User: What surface does this minibinder cover on its target, a DUF2283 domain-containing protein from Chloroflexota?

Target: MNLKLKRLVRTHSSEQYALFDLTQTDEEDQPLTIGKLDLHYTGEGTYGTLLLWDMDSLQLEAERRRMFVQALLSELVLPMGLPNEFVVEFFAPTLDEYEVFHNLDEGTSNPAEAFERAD

Starting binder: SKFRLVNVGSFVIFRDDNGKKVKKLVARKIFRTGPDDDEEIKRRYDYYYPELLKAGKKKVKKLKKKYPKAKFKISIETLVIPIEIEN

In silico complex, binder last:
């Protein structure tokens, strides 16, 4: 596995990363997306969600995957190696469904959109 | 930026009373290296090894109280993850 993290969003109090495995490609011959990391920085600490899907493709047994996740969070969440308080939920689903919604921008053939008010 | 995230973990391995293989992470050391610095990985592995082995032995002593008939193995394992961060 060769991990790439790309920052998708940065605000004054949050970040979002997409995670890719550069050793694998998707059906469009692009680096395989393997997860997302969302972080929220507060006065009390850092809170977030780490989502890594289809972990079986990483060929790591359970305890080595746990070591990988802890190291990744330690590197990304605990700058300078000092822990402020942080809480990150980790989810490792099989990704059965994936869809991106952009402004609910579906085709004009959708009957529900036929009843939207005119601006 | 490109680097390698290196983990050196101490694991205790045994079979429980039902014959199921158990592997537990007991201790770890995490560090960065440059993308091609294999000698630093070896140097740090050798440096951390005694401490990691000691932690494994300490865990075995505790587990023997719960699993007195089990045979235990300590494994010091390295996981190297090349990382690239794009802003």

Reply: It covers the target's first strand and a helical face running from Glu63 to Glu75. The binder's third strand pairs with that target strand, backbone to backbone, while side chains from its sheet lie against target Met67, Phe68 and Ala71. Every structure and effect described here comes from a computer prediction, not a measurement.

User: The first step gives the binder valine in place of Leu5, tryptophan in place of Phe11, arginine in place of Lys23 and serine in place of Glu84. What happens?

Reply: Predicted affinity falls sharply, so the starting design remains the current lead. Binder Leu5 rests on target Ala71 and Glu75, and binder Phe11 on target Glu63 and Met67. Shrinking one while enlarging the other may spoil the fit, but the variant has no reliable pose to inspect.

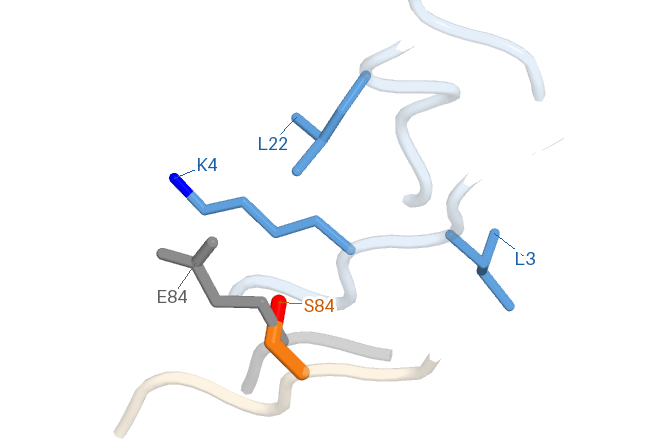
Serine (orange) in place of binder Glu84 (gray), with target Leu3, Lys4 and Leu22 in blue. Here and below, any dashes link polar atoms that lie close in one sampled model; the discussion ignores those that don't recur across predictions.

User: What about lysine in place of Leu5, tyrosine in place of Phe11, valine in place of Ile30 and alanine in place of Arg32?

Reply: This variant is predicted to bind far more weakly, and its placement is uncertain. Alanine cannot keep binder Arg32's salt bridge to target Glu75, and both nonpolar side chains covering target Ala71, Leu5 and Ile30, are altered. Either change could contribute.

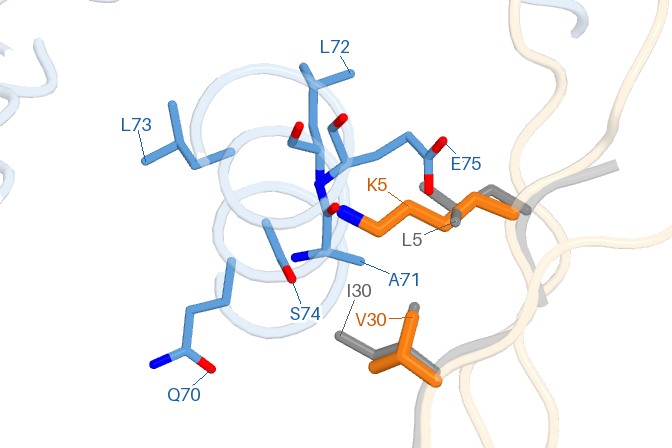
Lysine in place of Leu5 and valine in place of Ile30, overlaid on the lead's pose near target Ala71 and Glu75.

User: And glutamine in place of Leu25, arginine in place of Ile30, alanine in place of Arg32 and valine in place of Ile83?

Reply: Computed binding goes down steeply, with no dependable pose. In the lead, binder Leu25 and Ile30 cover target Met67 and Ala71. Polar replacements probably suit that greasy patch poorly, and the salt bridge from position 32 is again removed.

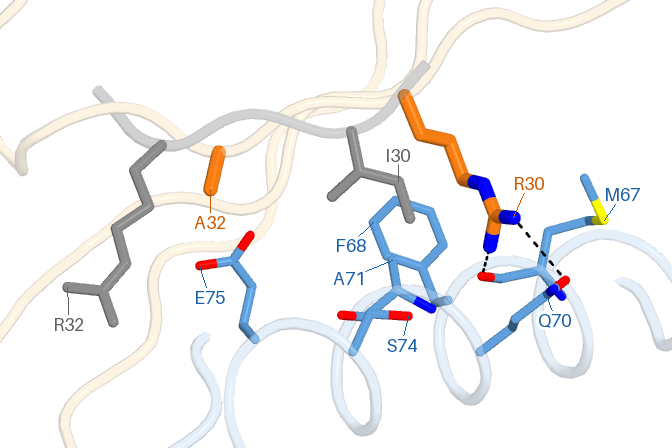
Arginine in place of Ile30 and alanine in place of Arg32, with target Met67, Ala71 and Glu75.

User: How about isoleucine in place of Asn7, histidine in place of Leu79, valine in place of Ile85 and glutamine in place of Asn87?

Reply: Together they are predicted to diminish binding greatly. Binder Leu79 nestles against target Arg64, Met67 and Phe68, where a polar ring may fit badly. Without a trustworthy structure, however, the other replacements remain suspects too.

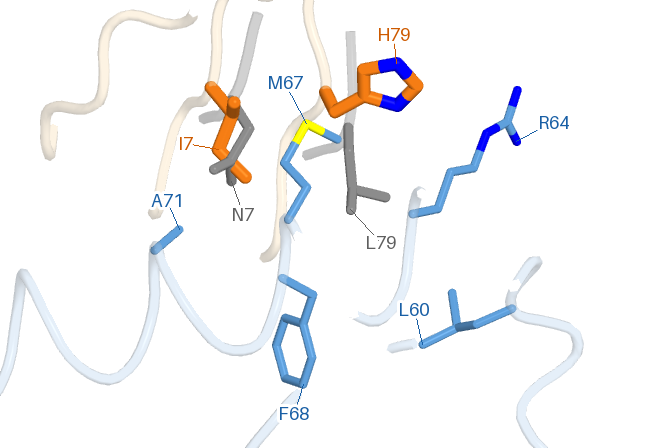
Histidine in place of Leu79 and isoleucine in place of Asn7, with target Arg64, Met67 and Phe68.

User: What comes of isoleucine in place of Phe3, arginine in place of Ile30, arginine in place of Leu79 and lysine in place of Ile81?

Reply: Predicted affinity decreases greatly, and the binder finds no convincing position. Its Ile30, Leu79 and Ile81 normally shield target Ala71, Met67 and Phe68. Burying charges there would mean stripping away their water, a plausible cost.

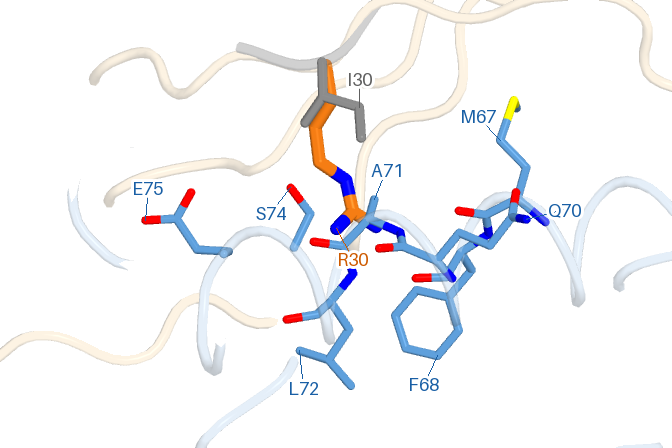
Arginine in place of Ile30, overlaid on the lead's pose near target Gln70, Ala71 and Ser74.

User: What does arginine in place of Pro82 do alone?

Reply: Computed binding is essentially unchanged, and the replacement is not kept. Proline touches target Asn2 and hydrogen-bonds to target Leu3 through the backbone. Arginine, which has the backbone NH that proline lacks, keeps both contacts and adds a backbone bond to target Met1, without evident benefit.

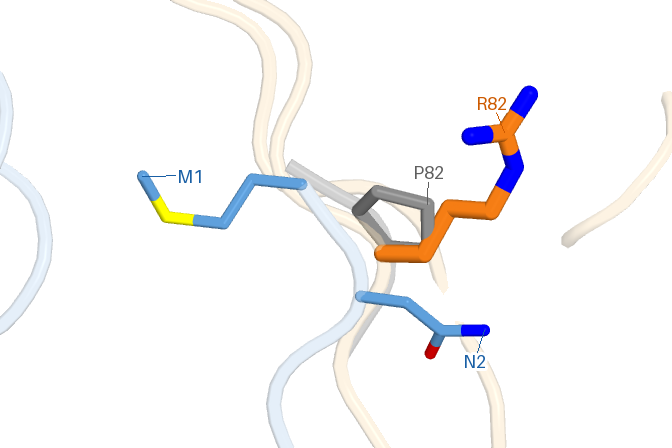
Arginine in place of Pro82, beside target Met1 and Asn2.

User: Suppose the binder has isoleucine in place of Asn7, phenylalanine in place of Arg32, phenylalanine in place of Glu77 and tyrosine in place of Pro82.

Reply: It is predicted to bind much more weakly. Binder Arg32 and Glu77 form salt bridges with target Glu75 and Arg64, respectively, which phenylalanine cannot do. That may explain the loss, though the new pose is too uncertain to tell.

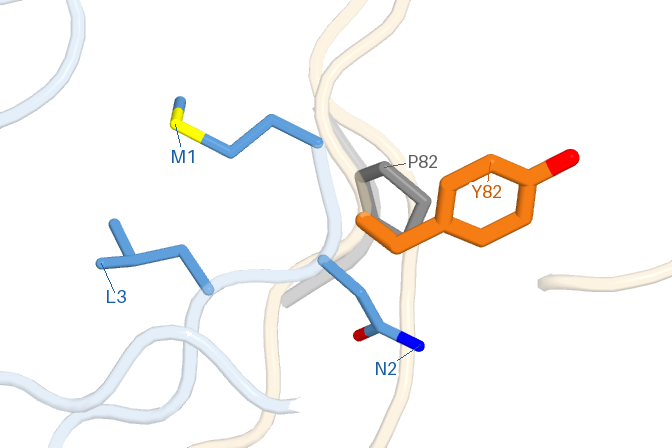
Tyrosine in place of Pro82, with target Met1, Asn2 and Leu3.

User: And tyrosine in place of Arg28?

Reply: Predicted affinity rises sharply, making this the current lead. Arginine hydrogen-bonds to target Gln70, whereas tyrosine simply lies against it. Other binder residues adjust: Asn7 gains a hydrogen bond to the backbone of target Met67, Leu25 meets target Arg66, and Ile30 meets target Gln70, although Ile81 leaves target Met1. The sheet seems to settle better on the helix.

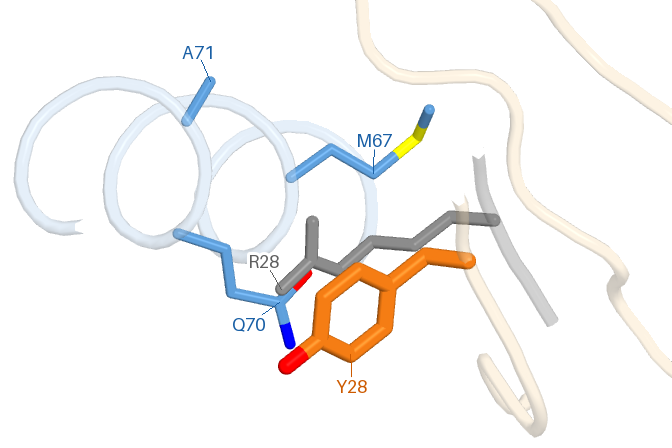
Tyrosine in place of Arg28, with target Met67, Gln70 and Ala71.

User: On this lead, what does arginine in place of Pro82 do?

Reply: Computed binding goes down a long way, so proline stays. The backbone bond to target Met1 appears again, but binder Asn7 loses its hold on target Met67, and binder Leu5 now touches target Phe68 and Leu72. A shift on the helix may be responsible. The same replacement can evidently behave differently in another background.

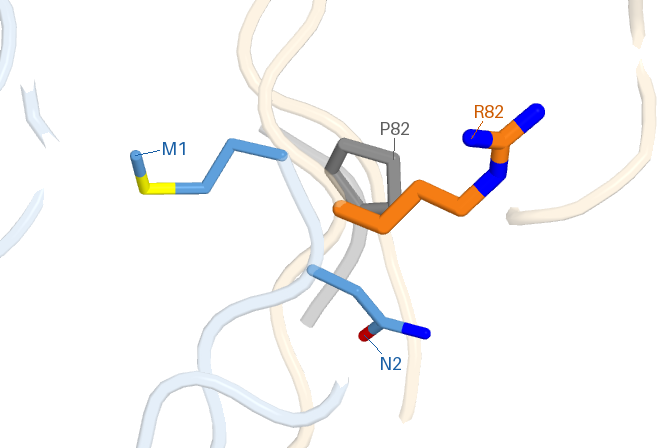
Arginine in place of Pro82, near target Met1 and Asn2.

User: What about asparagine in place of Tyr28?

Reply: Predicted affinity holds about level, and the lead keeps tyrosine. Asparagine trades the ring's contact with target Gln70 for a hydrogen bond. Since both serve, the earlier gain probably owes more to removing a long, positive arginine than to adding a ring.

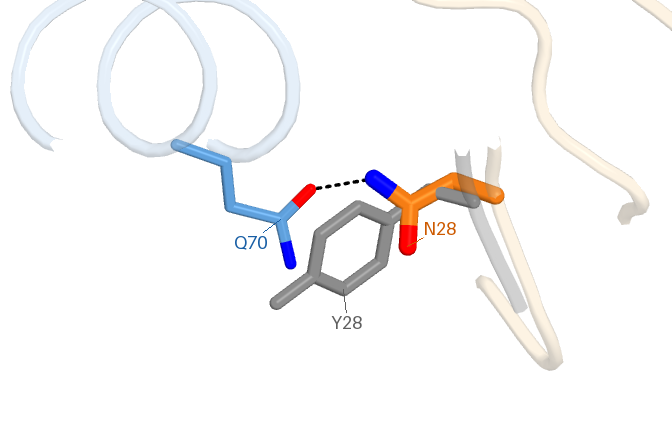
Asparagine in place of Tyr28, beside target Gln70.

User: How does the binder fare with asparagine in place of Phe3, tryptophan in place of Asn7, leucine in place of Glu84 and tryptophan in place of Ile85?

Reply: Predicted affinity falls steeply, and no credible complex emerges. Binder Asn7 bonds to the backbone of target Met67, and binder Ile85 touches target Leu5. Tryptophan may be too bulky at either site, but this step cannot separate the effects.

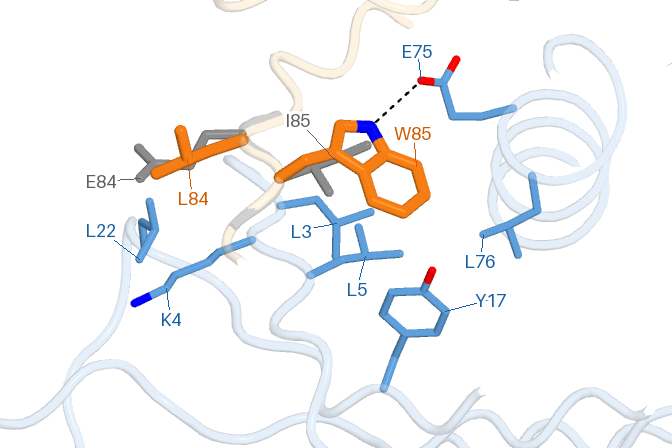
Leucine in place of Glu84 and tryptophan in place of Ile85, with target Leu3, Lys4, Leu5 and Leu22.

User: And serine in place of Tyr28, aspartate in place of Gly34, isoleucine in place of Val80 and arginine in place of Pro82?

Reply: This set is predicted to boost binding, and all four replacements enter the current lead. Binder Ser28 hydrogen-bonds to target Gln70, where tyrosine only rested, and binder Arg82 adds the backbone bond to target Met1. Binder Ile80 just grazes that methionine, while Asp34, like the glycine before it, makes no lasting contact. None can be credited alone.

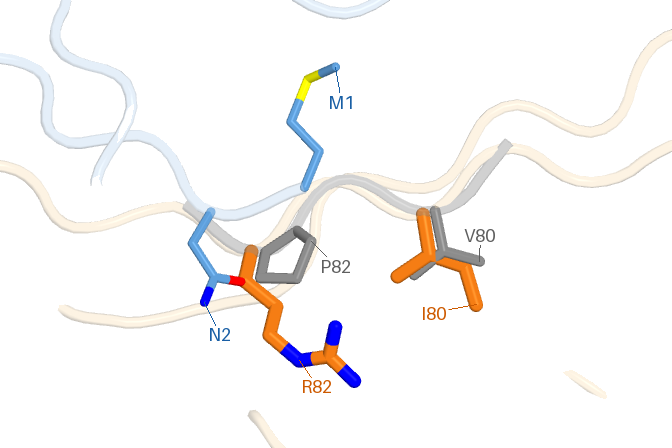
Arginine in place of Pro82 and isoleucine in place of Val80, with target Met1 and Asn2.

User: What follows from lysine in place of Leu5, glutamate in place of Lys23, methionine in place of Leu79 and alanine in place of Glu86?

Reply: Computed binding goes down heavily, leaving the pose unresolved. Alanine removes binder Glu86's salt bridge to target Lys4, lysine puts a charge where leucine covers target Ala71, and the new glutamate could repel target Glu63. Any of these might matter.

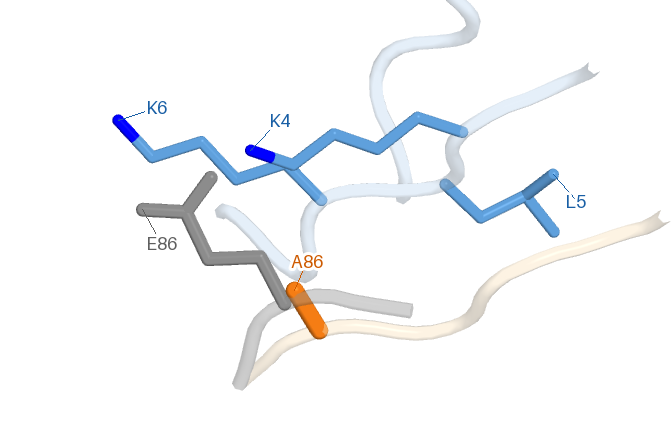
Alanine in place of Glu86, with target Lys4, Leu5 and Lys6.

User: What about glutamate in place of Arg82?

Reply: Predicted affinity decreases, so arginine stays. Glutamate keeps the backbone bonds to target Met1 and Leu3 and still touches target Asn2, so the contacts do not explain the decline.

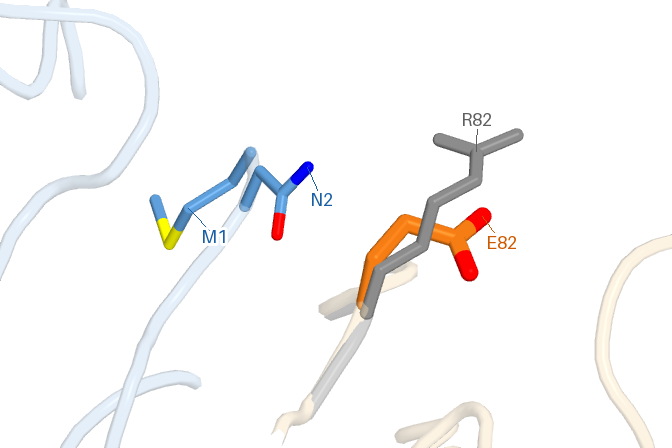
Glutamate in place of Arg82, beside target Met1 and Asn2.

User: And tyrosine in place of each of Lys23, Glu77 and Glu86, with tryptophan in place of Ile81?

Reply: The variant is predicted to bind far more weakly and cannot be placed with confidence. The tyrosines forfeit salt bridges to target Arg64 and Lys4, while tryptophan may crowd the space binder Ile81 fills against target Leu3 and Phe68.

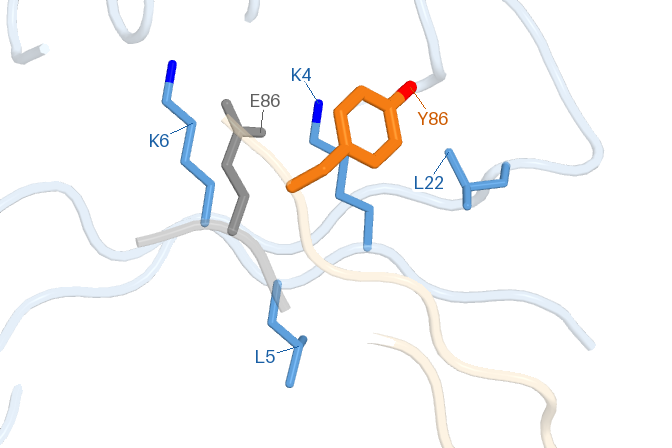
Tyrosine in place of Glu86, overlaid on the lead's pose near target Lys4, Leu5 and Lys6.

User: What does tyrosine in place of Ile30 do?

Reply: It is predicted to diminish binding sharply. Isoleucine sits against target Gln70, Ala71 and Ser74; tyrosine leaves Gln70, reaches target Leu78 and hydrogen-bonds to target Glu75. Meanwhile binder Asn7, Lys23 and Ile85 lose contacts with target Gln70, Glu63 and Leu5, respectively. The larger ring may gain its reach by unsettling the wider interface.

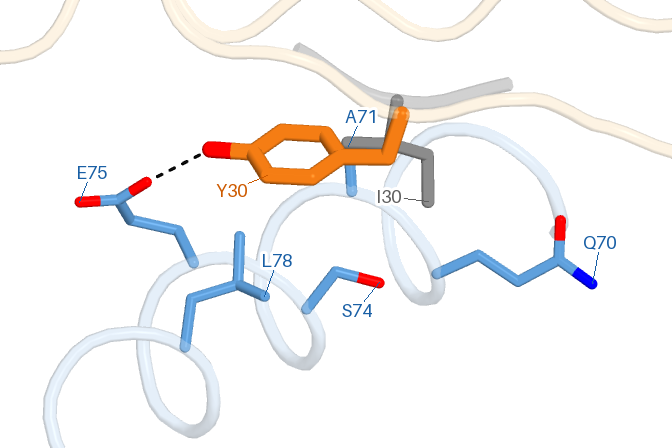
Tyrosine in place of Ile30, with target Ala71, Ser74, Glu75 and Leu78.

User: How about glutamate in place of Lys23, leucine in place of Ile30, tyrosine in place of Ile80 and valine in place of Ile83?

Reply: Predicted affinity falls greatly. Binder position 23 loses target Glu63, binder Val83 only brushes target Leu3 and Leu5, and binder Tyr80 scarcely reaches the target. Binder Leu30 shifts toward target Met67 and Phe68, while binder Asn7 loses its bond to Met67. This suggests that the sheet slides on the helix, though no single cause is isolated.

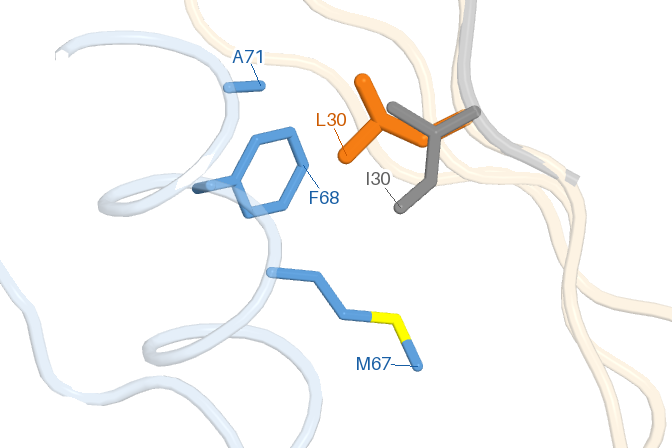
Leucine in place of Ile30, with the lead overlaid on the variant's pose near target Met67, Phe68 and Ala71.

User: Which design comes out best?

Reply: The current lead, which is predicted to bind far more tightly than the start and has a confidently modelled interface. It carries serine in place of Arg28, aspartate in place of Gly34, isoleucine in place of Val80 and arginine in place of Pro82.

Final binder: SKFRLVNVGSFVIFRDDNGKKVKKLVASKIFRTDPDDDEEIKRRYDYYYPELLKAGKKKVKKLKKKYPKAKFKISIETLIIRIEIEN

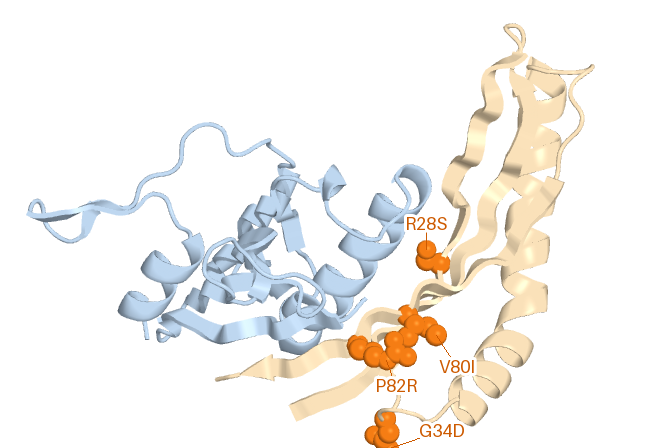
The final complex, with the target pale blue, the binder pale orange and side chains that differ from the start as orange spheres.

User: What does this target want from a binder?

Reply: The predictions favor a strand that pairs with target Met1 through Arg7, using the backbone of binder positions 82, 84 and 86. Beside it, they favor nonpolar side chains: binder Phe11, Leu25, Leu79 and Ile81 over target Met67 and Phe68, binder Leu5 and Ile30 over target Ala71, and binder Ile83 and Ile85 against target Leu5.

Neutral side chains able to hydrogen-bond do well near target Gln70: asparagine at binder position 7, and serine, asparagine or tyrosine at 28. Every lead also keeps binder Arg32, Glu77 and Glu86, the salt-bridge partners of target Glu75, Arg64 and Lys4.

Single replacements argue against arginine at 28, tyrosine at 30 and glutamate at 82, while arginine at 82 depends on its background. The predictions also disfavor adding charge or bulk to the nonpolar patch and removing the salt bridges, though that evidence comes from combined replacements and is less certain for any one position.